The target is an anti-sigma factor antagonist from Bacillales: MLKYECFEKSSLLEVTLIGDLDIDGTKIINEKLIPQLMKSKKINVNFEQVPFVDSSGVGLLINLVKTIRENDGNITISNISQDIHDVFEILQITEILGKETFIES

The starting binder is a 122-residue nanobody (VHH): QVQLQESGGGLVQPGGSLRLSCAASGFDISDFAMSWVRQAPGEGREWVSDIIPAIDRTYYADSVKGRFTIARDNVKNTLYLLMDSLKSDDTAVYYCARTVLGTRRLRRIDYWGQGTQVTVSS

The predicted pose of the binder on its target:
């Protein structure tokens, strides 16, 4: 089951995702995470503890990022594994979200 | 019960066109990544194209890019491969597949159809 932990420092909300990002994450992302993140202006989503992603999970991530940006939020993604990077490259996620979305931390 | 049934293959001259169909039952194709895969005589299976509803994107192998188009009709629950400018190298059995694109194995195939033969002969 996907989980997340939040902590805030210097007006940046750090969100650590924990577990697989796939269709089973739909409820927690849409009903819990997005509403919580809508309260913050600057967000980083840390993938350090995400071992698996599939195309359904990528769809959830795209919706998350776009929803925050439509609410004038700034959101970035950090610490993706090489395996996840390979999926993101095949799906050309930088075309969808922009290269600046992905940072090193 | 999930079933995939391909049709529309045949014999065609180089430069010709064909439209392959894949009728799906037992699931809604709008909910799943779907792929076309082909196997030429004496060769392993080669990925051709994906359509991925979750991200609203289609992808193509370099060998078919610009010539082939993957499409779907959600009302008929049918996947299509529109093939133009066919070459002898396109000769293969073409399979429709329901797939999972993800880490570890990029294209894990859940279900295959029985295939439809495309032959491009000069």

The site combines a hydrophobic helical surface on the target (V58, I62, V87, I90, L91, I96) with the loop from P51 to D54, which leads into S55. The nanobody meets it mainly through CDR2 and CDR3. Numbering is sequential along each chain, with no antibody scheme applied. Every structure here, and every gain, loss or tie, is computed rather than measured. Each candidate is built on and compared with the best design so far, called the reference.

Candidate 1 is Y59→A in CDR2, where the tyrosine lies against target L91 and hydrogen-bonds to its backbone. The variant is predicted to bind far more weakly than the reference, and no reliable complex emerges. Alanine has neither the ring nor the hydroxyl, so it probably gives up both interactions at once.

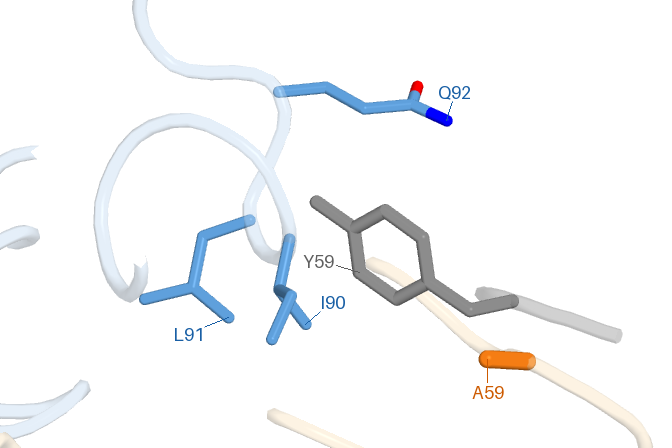
Y59→A beside target I90, L91 and Q92, with the old side chain gray, the new one orange and target residues blue. Only one of the repeated predictions is pictured each time, with dashes for its possible hydrogen bonds; only those that persist from model to model count as bonds in the text.

Candidate 2 is D28→T, at a CDR1 position with no lasting target contact. The computed verdict is essentially unchanged binding, so the reference stays. Threonine makes no contact either, which likely explains the tie.

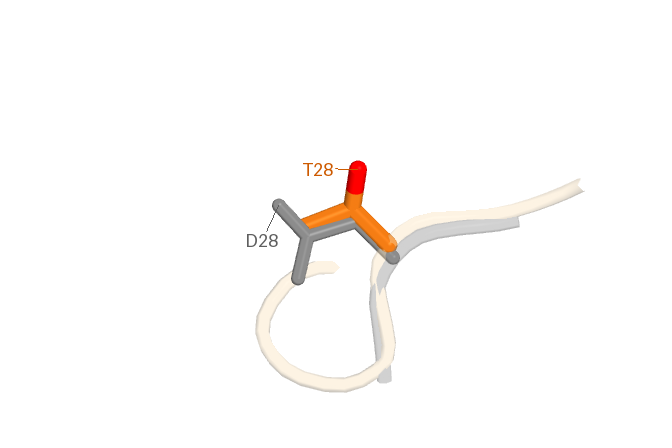
D28→T, with no target residue near enough to draw.

Candidate 3 is A54→V/T103→L. Binder A54 grazes target S55, S56 and G59. Binder T103 nestles among target F52, V53, D83, I84 and V87, with hydrogen bonds to the V53 backbone. With both replacements, the binder is expected to grip far more loosely. It cannot be placed with confidence. Leucine lacks threonine's hydroxyl and both new residues add bulk, so either could be responsible.

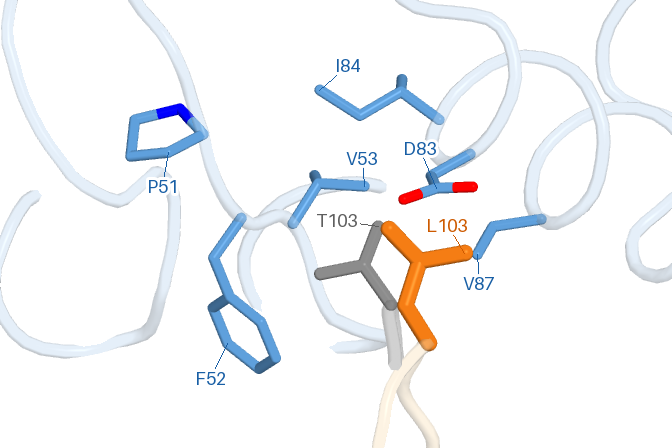
T103→L among target P51, F52, V53, D83, I84 and V87.

Candidate 4 is A54→S alone, at the alanine that brushes target S55, S56 and G59. Predicted binding is on par with the reference, and alanine stays. The serine hydrogen-bonds to the backbone of target S55, but that may only repay the cost of taking its hydroxyl out of water.

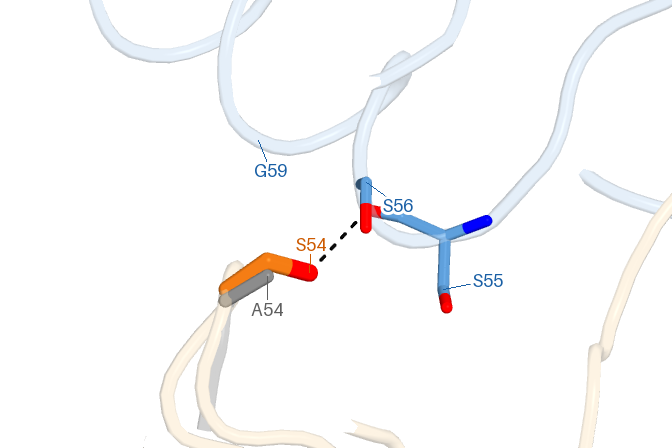
A54→S next to target S55, S56 and G59.

Candidate 5 is A33→M in CDR1, where alanine only just reaches target S55. The modelled verdict is improved binding, making this the new reference. Methionine also only skims that serine, but binder L101 now rests against target I90. The benefit may be indirect, with the longer side chain helping to position CDR3.

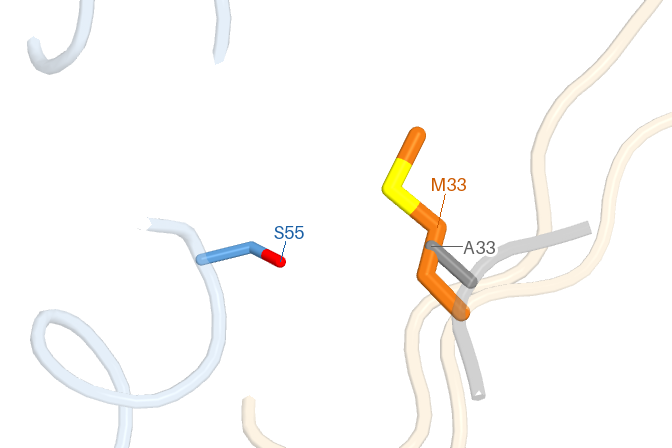
A33→M near target S55.

Candidate 6 is L101→R/G102→F in CDR3. Binder L101 shares a backbone hydrogen bond with target S55 and leans on target I90 and L91, while binder G102 lightly meets target V53, D54 and V87. Once these are replaced, the predicted grip is far looser, with no dependable pose. A charge on the hydrophobic patch and a large ring in a glycine's space are both plausible causes.

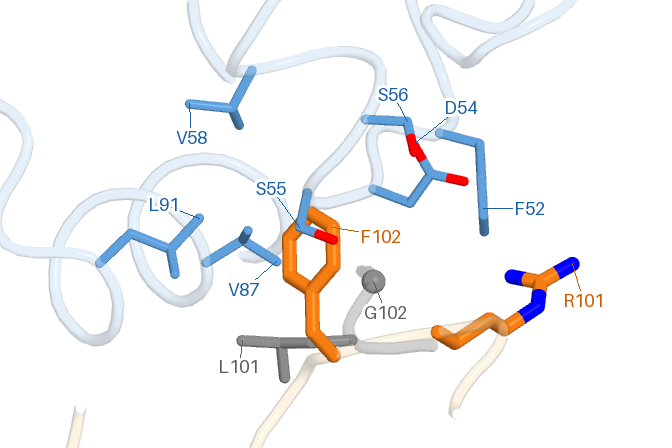
L101→R/G102→F laid onto the reference pose, with target F52, D54, S55, V87 and L91 among the residues drawn.

Candidate 7 is I55→L/R104→N. Binder I55 sits against target V58, I62 and L91, and binder R104 has no steady partner in this reference. The variant is expected to bind more weakly. Leucine keeps those contacts and adds target I96, and N104 stays unengaged. Binder R57 and L101 even gain hydrogen bonds, to target Q92 and S55 respectively. The contacts don't explain the loss.

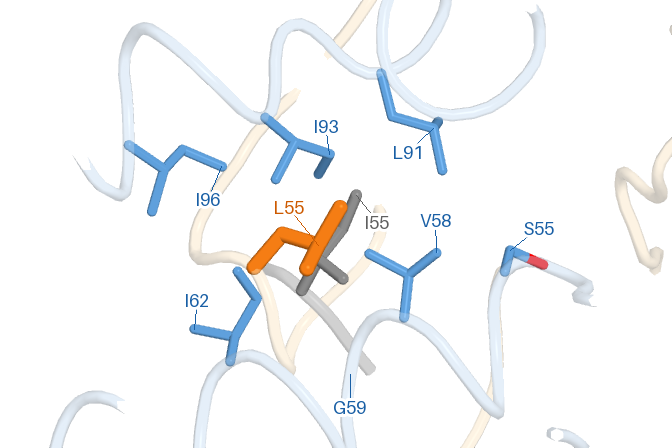
I55→L facing target V58, I62, L91, I96 and their neighbours.

Candidate 8 is I29→F, at a CDR1 residue that makes no stable contact with the target. The computed verdict is about the same binding, and the replacement is not kept. Phenylalanine stays off the target too, though contacts shift elsewhere. Binder D31 meets target I23, binder A54 meets target G59, and binder R57 hydrogen-bonds to target Q92, while binder I55 loses target L91. These shifts may cancel out.

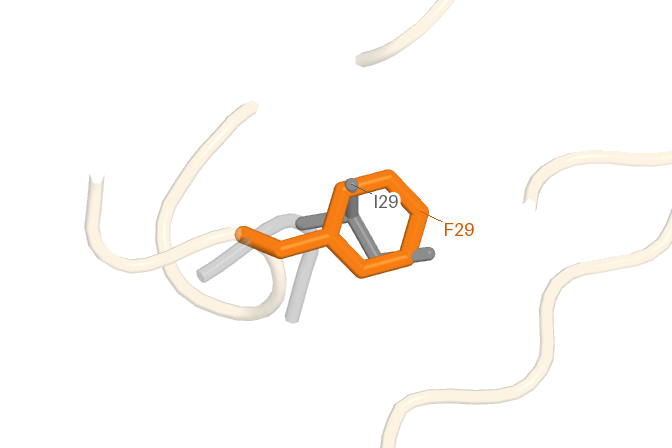
I29→F with the old binder laid onto the new pose and no target residue close enough to show.

Candidate 9 is A54→V/R57→K. Binder A54 lies close to target S55, S56 and G59, and binder R57 forms a salt bridge with target E95 while touching target I96. After this pair, the binder is predicted to hold on far more loosely, and its placement is uncertain. Both candidates containing V54 fare very badly, which suggests that a branched side chain crowds the helix, although valine is never tested alone.

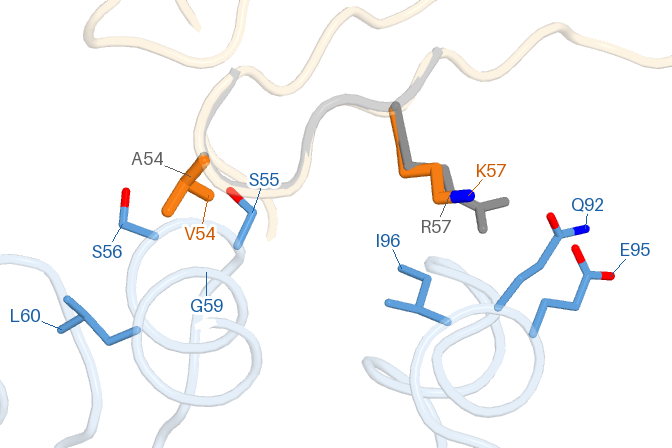
A54→V/R57→K laid onto the reference pose, near target S55, S56, G59, Q92, E95 and I96.

Candidate 10 is M33→D/L101→K. Binder M33 grazes target S55, while binder L101 bonds to that serine's backbone and covers target I90 and L91. The variant is predicted to bind more weakly than the reference. D33 gains a hydrogen bond to target S55, but K101 holds no steady contact. One new polar bond probably cannot make up for everything the leucine supplies.

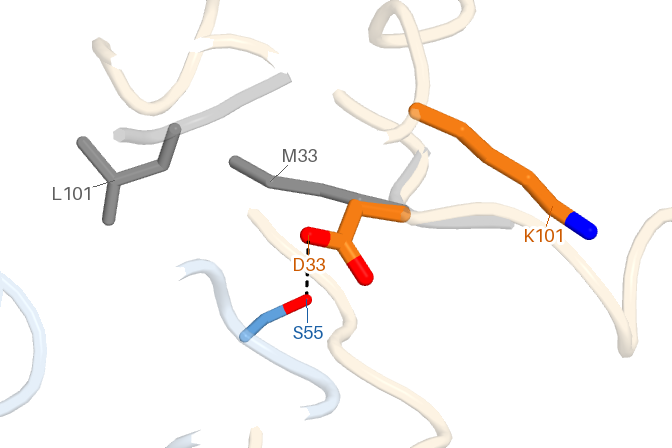
M33→D/L101→K near target S55, with the old binder laid onto the new pose.

Candidate 11 is G102→A/I109→V. Binder G102 makes only glancing contact with target V53, D54 and V87, and binder I109 has no persistent contact. The modelled verdict is improved binding, and both replacements enter the reference. A102 now fits against target F52 and D54, while V109 remains off the interface. The added methyl may fill a small gap or stiffen the loop, but its effect is not separated from that of V109.

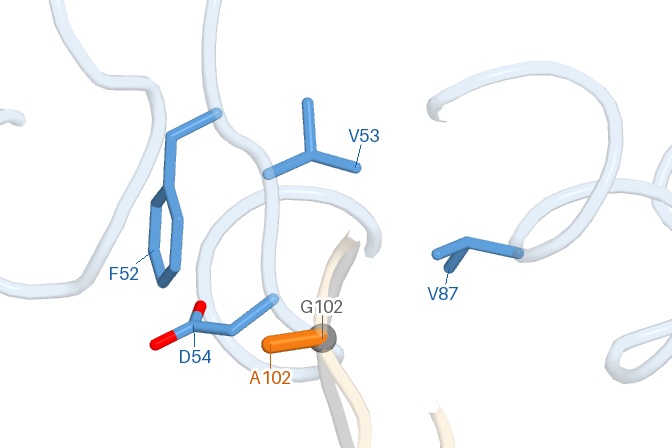
G102→A beside target F52, V53, D54 and V87.

Candidate 12 is Y59→E/R107→H. Binder Y59 still contacts target L91 and hydrogen-bonds to its backbone, and binder R107 brushes target I90. With these changes the expected grip is far looser, and no convincing complex forms. This agrees with Y59→A, since glutamate is an unlikely substitute for a ring lying on leucine, though H107 may contribute.

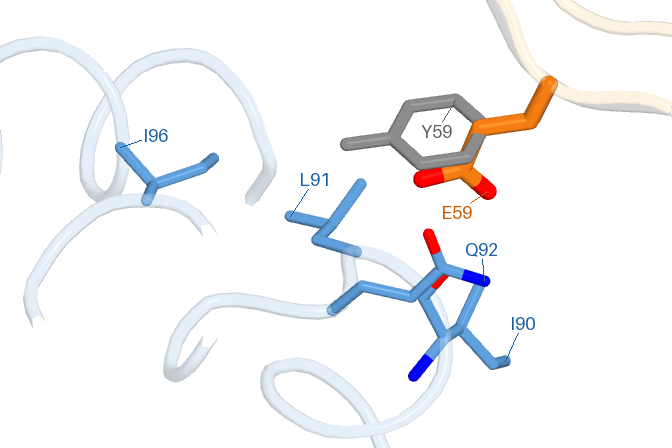
Y59→E laid onto the reference pose, by target I90, L91, Q92 and I96.

Candidate 13 is Y59→S/A102→L, replacing the tyrosine on target L91 and the alanine on target F52 and D54. Predicted binding is far weaker than for the reference, again without a trustworthy pose. Serine has a hydroxyl but is probably too short to stand in for tyrosine, and leucine may overfill the space beside the target loop.

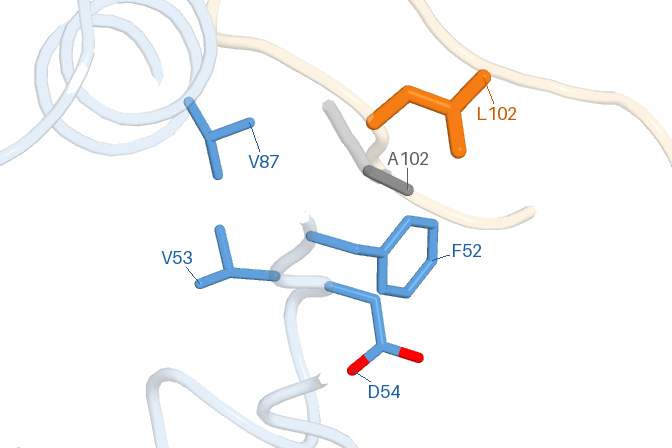
A102→L laid onto the reference pose, against target F52, V53, D54 and V87.

Candidate 14 is I55→L/R107→D. Binder I55 contacts target V58, I62 and L91, and binder R107 just reaches target I90. The computed verdict is greatly reduced binding, with no pose firm enough to read contacts from. L55 now appears in two losing pairs. Aspartate might also be repelled by target D83 and D86, on the same stretch of helix as I90, so the cause stays open.

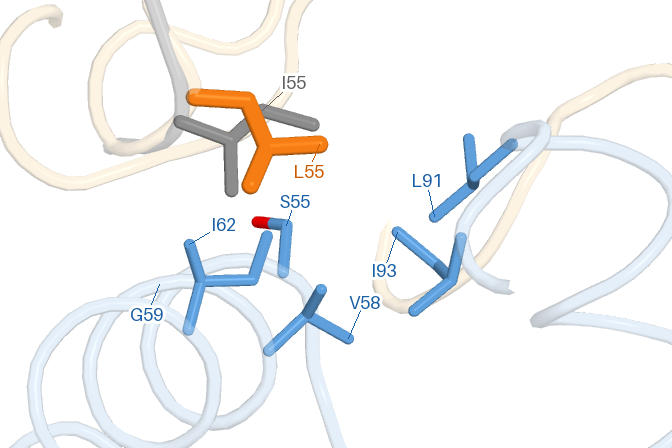
I55→L among target S55, V58, G59, I62, L91 and I93.

Candidate 15 is R57→K/A102→S. In the current reference, binder R57 rests on target I96 and binder A102 on target F52 and D54. Once both are swapped, the binder is predicted to grip more loosely. The new residues keep those contacts, and binder T103 gains a hydrogen bond to the target V53 backbone. However, binder R104, which by now has a salt bridge to target D83, trades it for contact with target F52. That trade may account for the decline, but neither replacement can be singled out.

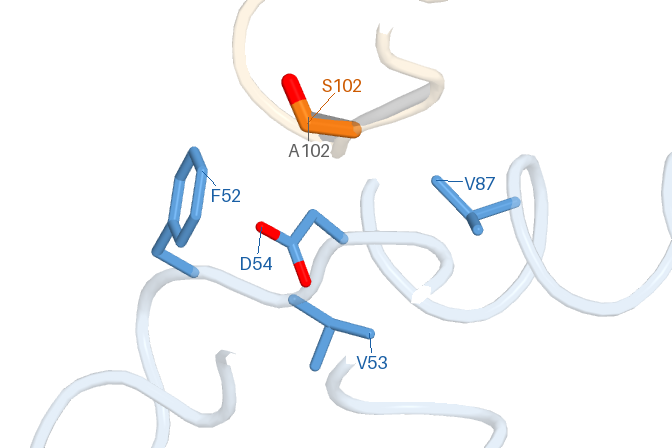
A102→S next to target F52, V53, D54 and V87.

Candidate 16 is D28→T/D110→V, replacing two binder aspartates that have no steady target contact. The variant is predicted to bind more strongly and becomes the reference. Neither new residue engages the target, so contacts offer no explanation. D28→T alone is neutral on the starting design, which hints at V110 or the combination. Shedding negative charge may suit a site bordered by acidic residues.

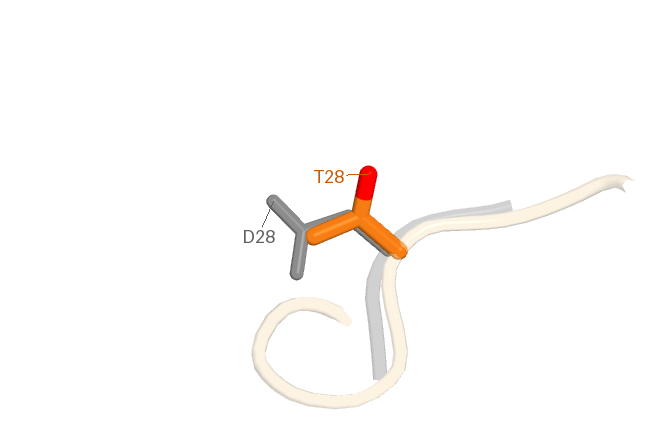
D28→T, with no target residue within drawing range.

The best design overall is candidate 16, which carries D28→T/A33→M/G102→A/I109→V/D110→V. It has a confidently modelled interface and is predicted to bind far better than the start.

Its sequence is: QVQLQESGGGLVQPGGSLRLSCAASGFTISDFMMSWVRQAPGEGREWVSDIIPAIDRTYYADSVKGRFTIARDNVKNTLYLLMDSLKSDDTAVYYCARTVLATRRLRRVVYWGQGTQVTVSS

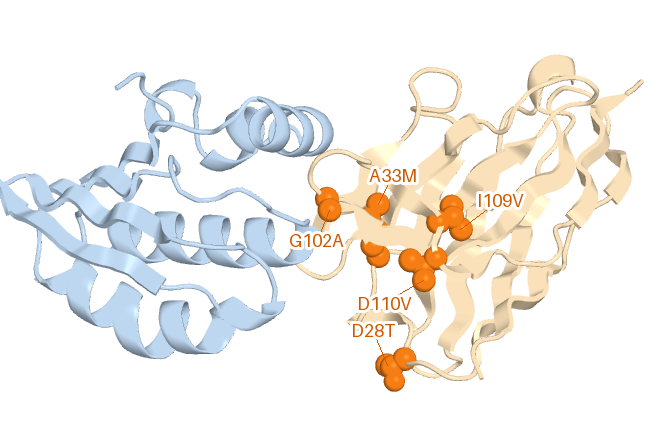
The whole final complex, with the target pale blue, the binder pale orange and side chains that differ from the start as orange spheres.

For this target, the predictions favor a CDR2 that covers the hydrophobic helices. That means isoleucine at binder position 55 against target V58, I62 and L91, arginine at 57 over target I96, and a small residue, alanine or serine, at 54. Tyrosine at 59, which both covers target L91 and bonds to its backbone, has the clearest support.

In CDR3 they favor leucines at 101 and 106 on the patch around target V87 and I90, alanine at 102 against target F52 and D54, threonine at 103 between the target's loop and helix, and arginine at 104 paired with target D83. Backbone hydrogen bonds join binder 101 to target S55 and binder 103 to target V53. Outside that core, they favor methionine at binder 33 and the neutral pair T28 and V110.

The predictions argue against losing binder Y59 and, on evidence from paired replacements only, against positive charge at 101, extra bulk at 54, 102 or 103, leucine at 55, lysine at 57 and replacing R107. An added hydrogen bond is not enough reason to keep a replacement, since several candidates gain one with no predicted benefit.